Side-chain changes in a minibinder for a glutathione-specific gamma-glutamylcyclotransferase

The starting design was a helical minibinder of 84 residues, lying against a glutathione-specific gamma-glutamylcyclotransferase from Pseudomonadota. All structures and outcomes described here came from computer predictions, and none was measured in the laboratory.

Target sequence: MALLPRGQFWVFGYGSLMWSPCFSYREKRLARAHGYHRALCILSTRYRGTHKKPGLVMGLCAGGSCWGMAFRIGERDVRKALARLWYREMPRRVYQPRLVPIRLRGGRRLRALAFVADPSHSSYVHELDLHGRARLVAQGIGVRGPNVDYIRNTLDHMHEVGVRDPHLERVLDAALSLQQKERSSSAAAPLAGARAASRSSV

Starting binder: DDDDSDDDKYAERIALLLRAMWKAAKKWMKKLNGDDDDDDDDDDEDKEEMKKILAKEFNKYMKNFDANDDGSVEKAFKKAEKDQ

Computed backbone of the complex, before any changes:
């Protein structure tokens, strides 16, 4: 009978888990996931957008690689960590748990639990280019605020933990540029007329 | 034969258990919501009910779970697999 060894259980975070893990851990290490990349691939219709003007939030998609944070979970904390991840990741059903090959900074290779995007879910989006993603990010405003603030906050936190994502930076820059052009056009257009129209008695 | 290979087997069993539990929960949530999308906004009342149901489903498989006990892990996996 083969007994499970006293195992090392690792979780890979590519988004907010990197700076706000919901679980206790024994160590954290910068790590690169292989065979999966971070992308704005999940429609947001409540938190960072609406049904009529959806935004985008991050998922982990097949192909390529990306840097993130790996957390080693202590043996006595595994059940609690799984419970916390269950409540965090299950309600929207846009993710699914998978083991992902990772390489820790320093070269060690292992597999870690990650919550990857479910490509069969109706919220999954993979066929947008940079401009398409930027338009959704620029328009999205949900109950947790503008989609651009989600992206900016994510990039700021990633930088603090030593992770860069040039593609995400380009999406944010393009989205901000779209917003600036729209404000300039609206300010030059009949803004005074629009505000006068909101006074229906006049 | 190295320590990384044994750690991979341990992590694989836990990931398989979690996937089986995830599939069981997805099937249950589909029964509750029918074929409707998951994009509906949640009320505070709905969030409280969802939390209670998620806690019941988690504990159904995990109440006797011990990550260092192959028997408890295998029992949890078999139950989640059966309920799919």
């Amino acid at each position: 009978m083969a007994l499970l060894p006293r195992g090392q259980f690792w979780v890979f975070g590519y988004g907010s888990l990197m700076w706000s893990p919901c679980f206790s851990y024994r160590e954290k290490r910068l790590a690169r996931a292989h065979g999966y990349h971070r992308a704005l691939c999940i429609l947001s219709t409540r938190y960072r957008g609406t049904h009529k003007k959806p935004g985008l939030v991050m998922g982990l998609c097949a192909g390529g690689s990306c840097w993130g944070m790996a957390f080693r979970i202590g043996e006595r904390d595994v059940r609690k960590a799984l419970a916390r991840l269950w409540y965090r990741e299950m309600p929207r059903r846009v993710y699914q748990p998978r083991l992902v090959p990772i390489r820790l900074r320093g070269g060690r290779r292992l597999r870690a639990l990650a919550f990857v995007a479910d490509p069969s879910h109706s919220s999954y989006v993979h066929e947008l280019d940079l401009h398409g993603r930027a338009r959704l990010v620029a328009q999205g405003i949900g109950v947790r605020g503008p989609n651009v603030d989600y992206i900016r906050n994510t990039l700021d936190h990633m930088h603090e933990v030593g992770v860069r994502d040039p593609h995400l930076e380009r999406v944010l820059d393009a989205a901000l540029s779209l917003q600036q052009k729209e404000r300039s056009s609206s300010a030059a257009a009949p803004l005074a007329g629009a505000r006068a129209a909101s006074r229906s008695s006049v | 034969d190295d320590d990384d290979s044994d750690d991979d087997k341990y992590a694989e069993r836990i990931a398989l258990l979690l996937r089986a539990m995830w599939k069981a929960a997805k099937k249950w949530m589909k029964k509750l919501n029918g074929d409707d999308d998951d994009d509906d906004d949640d009320d505070d009342e709905d969030k409280e009910e969802m939390k209670k149901i998620l806690a019941k489903e988690f504990n159904k498989y995990m109440k006797n779970f011990d990550a260092n006990d192959d028997g408890s892990v295998e029992k949890a996996f078999k139950k989640a697999e059966k309920d799919q």

The binder's first helix ran across the target's strands, placing Leu18 and Trp22 against target Pro97 and its neighbours. The second helix laid Leu54 and Phe58 against the target helix bearing Leu82, Trp86 and Tyr87. An aspartate-rich loop joined the two. Each candidate was made from the incumbent, the best design so far, and compared with it.

Once Asp38Ala was introduced, the predicted interaction persisted essentially unaltered. Asp38, in the acidic loop, had only grazed target Arg92, Arg93 and His121, and alanine made no lasting contact. The carboxylate probably contributed little despite the nearby positive charges. The starting design remained the incumbent.

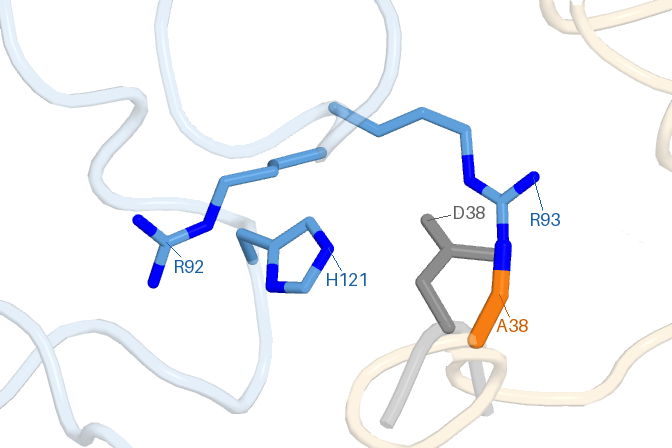
Asp38Ala near target Arg92, Arg93 and His121, with the old side chain gray, the new one orange and target residues blue. Throughout, dashed lines are the polar contacts of just the one model drawn; the discussion ignores those that don't recur across predictions.

The outcome of Asp42Ile was no real change in predicted binding. The backbone of Asp42, in the same loop, had formed a hydrogen bond with target Arg46, whereas isoleucine found no stable partner. That bond seemed dispensable, and the change was set aside.

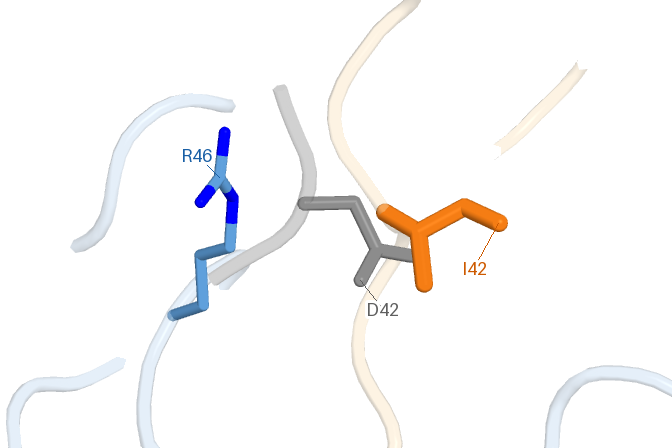
Asp42Ile beside target Arg46.

Asp6Ala had no appreciable effect on modelled binding. Near the start of the first helix, Asp6 had rested against target Pro5. Alanine lost this contact, the binder shifted, and the salt bridges from Asp4 and Asp7 to target Arg108 disappeared. Those bridges apparently counted for little, perhaps because water competes well for exposed charges. The incumbent stayed.

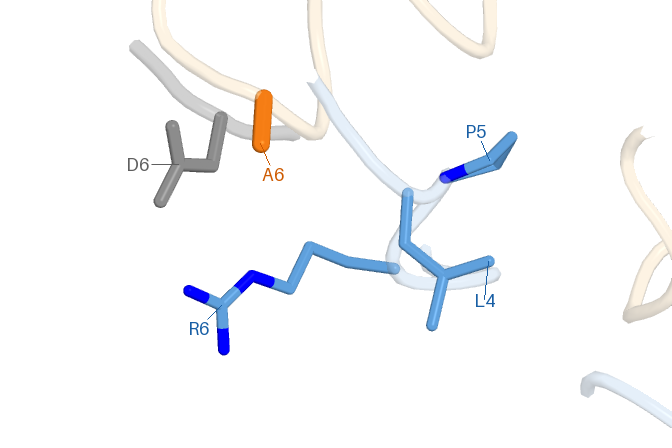
Asp6Ala with target Leu4, Pro5 and Arg6.

The thing to know about Leu54Ala was that it strengthened the predicted interaction. Leu54, in the second helix, had touched target Trp86 and Pro91 and made a backbone hydrogen bond to Trp86. Alanine lay against Tyr87 instead. The contacts alone did not explain the gain, though a small residue that favors helices may have let this helix settle more comfortably. This candidate became the incumbent.

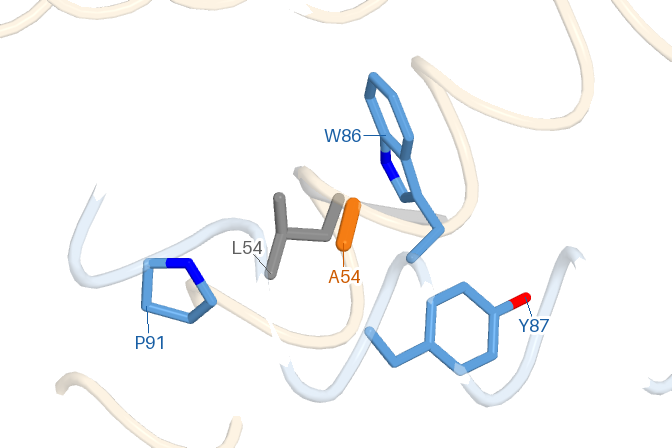
Leu54Ala among target Trp86, Tyr87 and Pro91.

Ala55Glu rendered the binder no more or less sticky toward the target in the prediction. Both side chains leaned on target Tyr87, and the carboxylate gained no partner. This second-helix position evidently had room for a longer, charged residue without rewarding it, and Ala55 was retained.

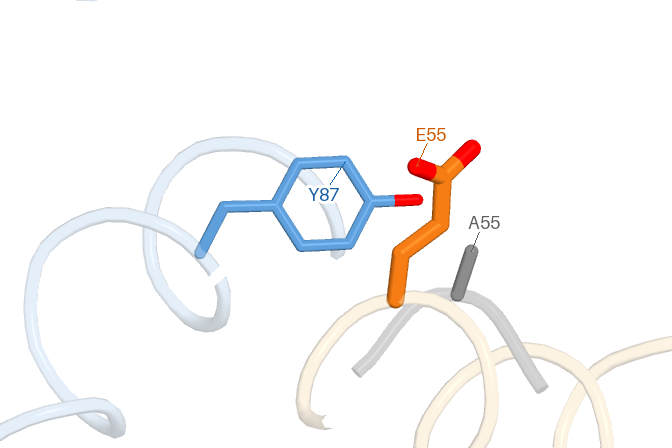
Ala55Glu against target Tyr87.

Once Leu18Phe was introduced, the modelled interaction strengthened. In the incumbent, Leu18 reached from the first helix into a hydrophobic pocket lined by target Leu82, Trp86, Pro97 and Leu113. Phenylalanine kept these contacts and extended to Phe115, while binder Trp22 gained contact with Trp86. The larger, flat ring probably filled space that leucine had left empty. The new incumbent carried both Ala54 and Phe18.

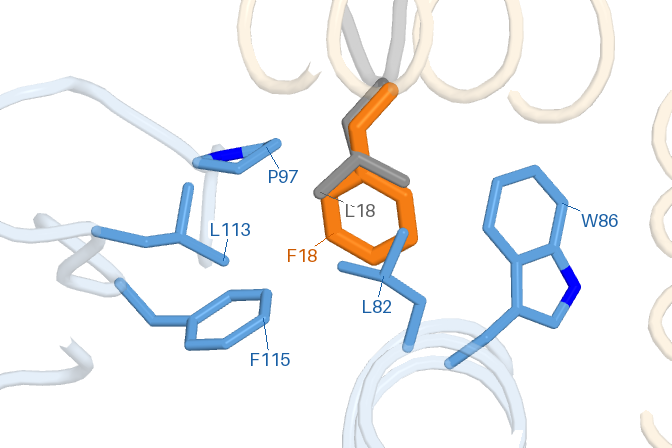
Leu18Phe with target Leu82, Trp86, Pro97, Leu113 and Phe115.

The outcome of Arg19Lys was a loss of predicted binding. Arg19, in the first helix, had donated a hydrogen bond to the backbone of target Pro97 and lain against Pro97 and Arg98. Lysine kept only the unfavorable proximity to the positive charge of Arg98. Arginine's broad guanidinium group probably offset that repulsion through bonding and packing that lysine could not reproduce. Arg19 was kept.

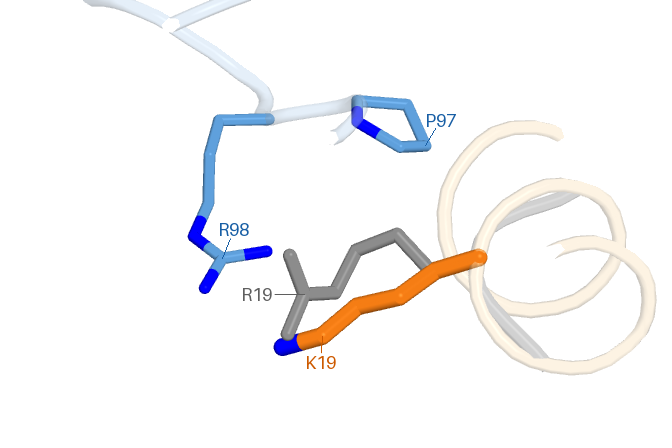
Arg19Lys beside target Pro97 and Arg98.

Trp22Met + Asp38Leu + Ala67His weakened predicted binding. Trp22 had spread across target Trp86, Glu89, Met90, Tyr95, Gln96, Pro97 and Phe115, and had hydrogen-bonded to the Tyr95 backbone. Methionine held only Trp86 and Pro97, and the binder moved. In the loops, Leu38 brushed target Pro91 and Arg92, while His67 exchanged alanine's contact with Val78 for a hydrogen bond to the Glu75 backbone. Losing the indole ring was a plausible cause, but the changes were not separated. All were discarded.

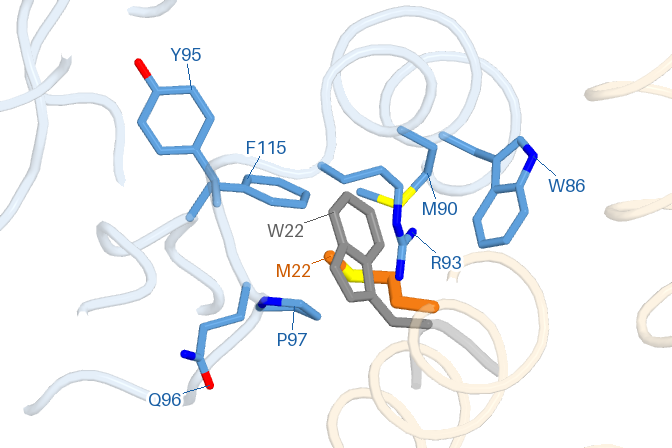
Trp22Met with target Trp86, Met90, Arg93, Tyr95, Gln96, Pro97 and Phe115.

The thing to know about Arg19Lys + Trp22Met + Phe58Asn was that it greatly weakened the predicted interaction. No reliable binding arrangement emerged, so new contacts could not be read. The candidate had given up the hydrogen bonds of Arg19 and Trp22, along with the Phe58 ring that covered target Leu82, Ala83 and Trp86. Stripping both helices at once may have been too much, and the incumbent stood.

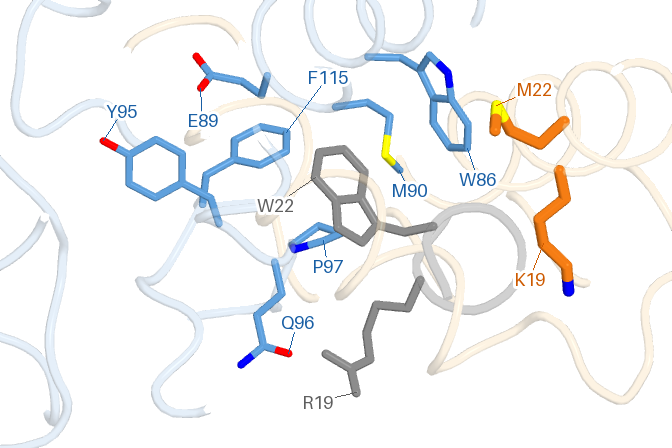
Trp22Met and Arg19Lys, laid onto the earlier design's pose, with target Trp86, Glu89, Met90, Tyr95, Gln96, Pro97 and Phe115.

Phe58Tyr rendered the binder far less sticky in the prediction. Tyrosine preserved the contacts with target Leu82, Ala83 and Trp86 and added hydrogen bonds to the backbone of Arg79 and Ala83. Elsewhere, binder Ile14 left target Val78 and Ala54 left Met90. The added bonds therefore gave no hint of the loss. Pressing a polar group against an already hydrogen-bonded helix may have cost more in displaced water and disturbed packing than it returned. Phe58 stayed.

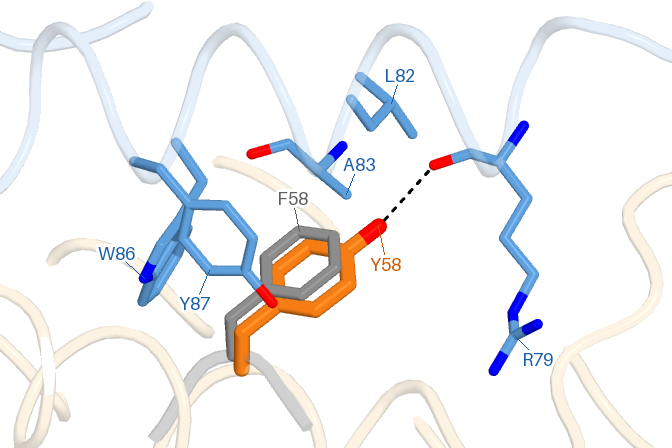
Phe58Tyr with target Arg79, Leu82, Ala83, Trp86 and Tyr87.

Once Trp22Glu was introduced, the computed interaction weakened sharply, and the binder could no longer be placed with confidence. A short, charged side chain had replaced the indole on a largely nonpolar patch that also bordered target Glu89. Lost packing and the cost of burying a charge were likely reasons. The candidate was dropped, but as a single change it showed how much the model depended on Trp22.

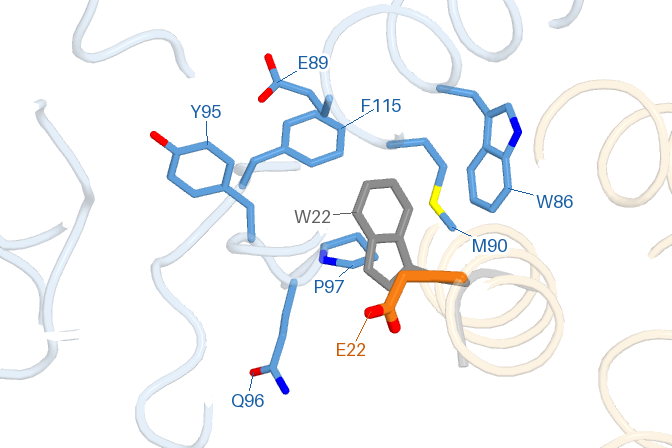
Trp22Glu with target Trp86, Glu89, Met90, Tyr95, Gln96, Pro97 and Phe115.

The outcome of Glu12Phe + Phe58Tyr + Asp70Asn was a large loss of predicted binding, with no trustworthy model of the complex. Glu12, in the first helix, had formed a salt bridge with target Arg111 that phenylalanine could not make. Asp70, in the third helix, had no persistent contact in the incumbent. Because Phe58Tyr had been very damaging alone, little could be inferred about the other changes. None was adopted.

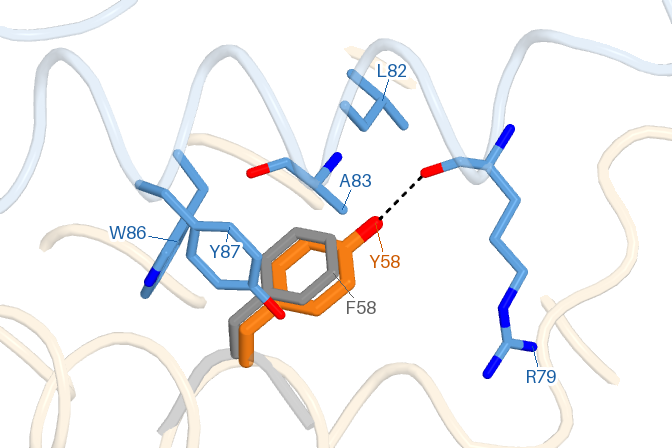
Phe58Tyr shown with target Arg79, Leu82, Ala83, Trp86 and Tyr87.

Phe65Met severely weakened predicted binding. From the loop after the second helix, Phe65 had rested on target Val78 and Arg79. Methionine left both and merely skimmed Leu3, and binder Ala67 also lost its contact with Val78. The rigid ring may have organized this loop in a way that a flexible side chain could not, despite being hydrophobic too. The incumbent was unchanged.

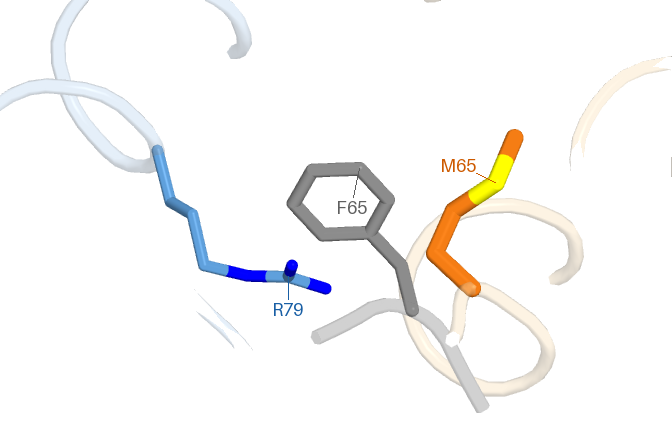
Phe65Met near target Arg79, with the old binder laid onto the new pose.

The thing to know about Asn68Glu was that it weakened the modelled interaction. Asn68, in the same loop, had made only glancing contact with target Pro5 and Glu75. Glutamate formed a salt bridge with Arg76 but also pressed against the similarly charged Glu75, and binder Arg19 lost its packing with target Arg98. Repulsion may have outweighed the new attraction, and the neutral asparagine was kept.

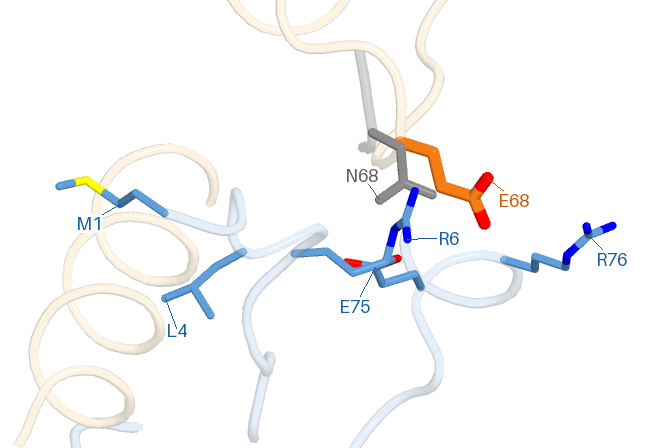
Asn68Glu with target Met1, Leu4, Arg6, Glu75 and Arg76.

Arg13Trp + Met21Val + Asp69Leu rendered the binder much less sticky in the prediction and left its placement uncertain. Of the original residues, only Met21 had a consistent target contact, against Trp86. Valine is shorter and less suited to a helix, while the other changes replaced charges with hydrophobic groups that had no evident partner. Any of them could have been responsible, and the candidate was rejected.

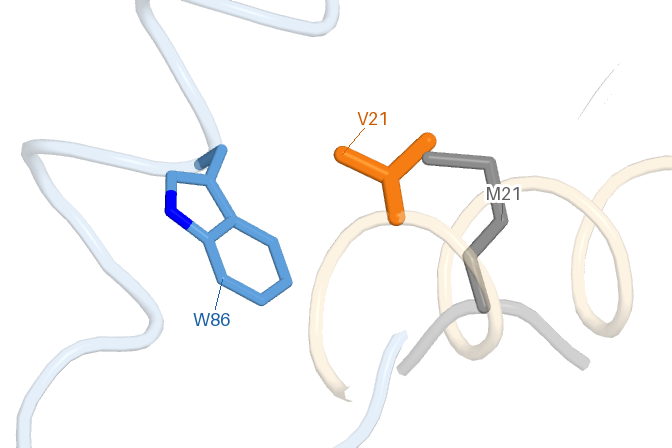
Met21Val beside target Trp86.

Once Asp40Glu + Asp41Leu + Asp70Glu was introduced, the predicted interaction strengthened. In the acidic loop, Asp40 had hydrogen-bonded to target Thr45. The longer Glu40 lay against Ser44 and Tyr47 and bonded to Ser44 and the backbone of Thr45, Arg46 and Tyr47. Asp41 had only grazed His51, whereas Leu41 bonded to Tyr47 through its own backbone. Position 70 stayed free of lasting contact, while binder Asp39 and Met50 gained contacts with target Val94 and Pro91, respectively. Better anchoring of the loop was the likeliest explanation, although no change was tested alone. This candidate became the incumbent.

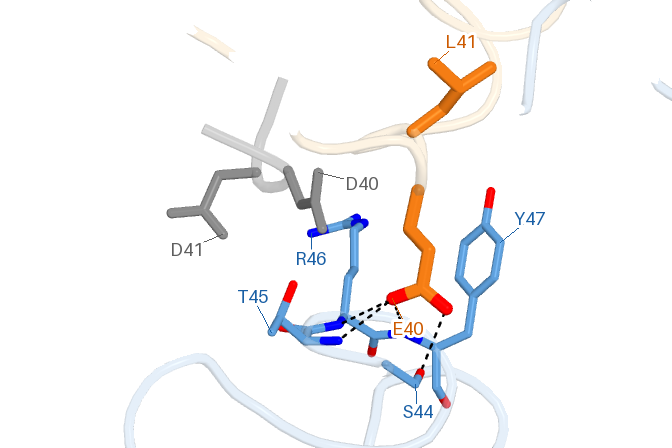
Asp40Glu and Asp41Leu with target Ser44, Thr45, Arg46 and Tyr47, the old binder laid onto the new pose.

That design, carrying Leu18Phe + Asp40Glu + Asp41Leu + Leu54Ala + Asp70Glu, was the best overall. Its interface was modelled with confidence, and it was predicted to bind far better than the starting design.

Final binder: DDDDSDDDKYAERIALLFRAMWKAAKKWMKKLNGDDDDDELDDDEDKEEMKKIAAKEFNKYMKNFDANDEGSVEKAFKKAEKDQ

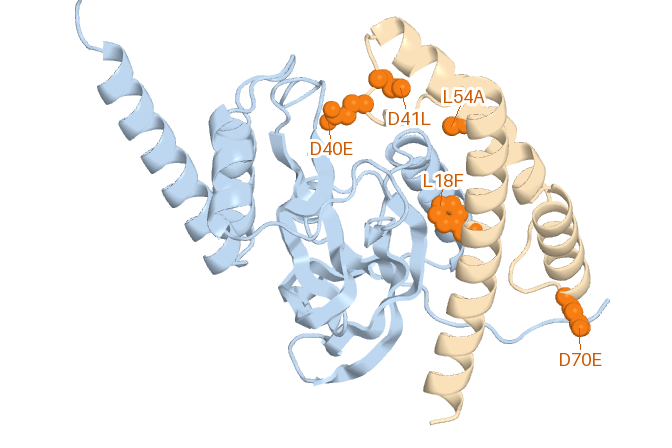
The final complex, with the target pale blue, the binder pale orange and side chains that differ from the start as orange spheres.

For this target, the predictions favored aromatic side chains on the hydrophobic surface around its Leu82, Trp86, Pro97 and Phe115. On the binder, that meant phenylalanine at 18 to fill the pocket, tryptophan at 22 to cover the adjoining patch and bond to the Tyr95 backbone, and phenylalanine at 58 against the target helix. Phenylalanine was also preferred at 65, although it made no steady target contact in the final model and may have acted by shaping its loop. Around this core, the predictions favored arginine at 19, a small residue at 54 and, as part of a combined change, glutamate at 40 and leucine at 41 beside target Ser44 to Tyr47. Positions 6, 38, 42 and 55 tolerated the substitutions tried.

The predictions argued against shrinking or charging the side chain at 22, adding a polar group at 58, replacing Arg19 with lysine or Phe65 with methionine, and placing a negative charge at 68 beside target Glu75. An added hydrogen bond or salt bridge was not enough to improve predicted binding when the surrounding surface suited it poorly.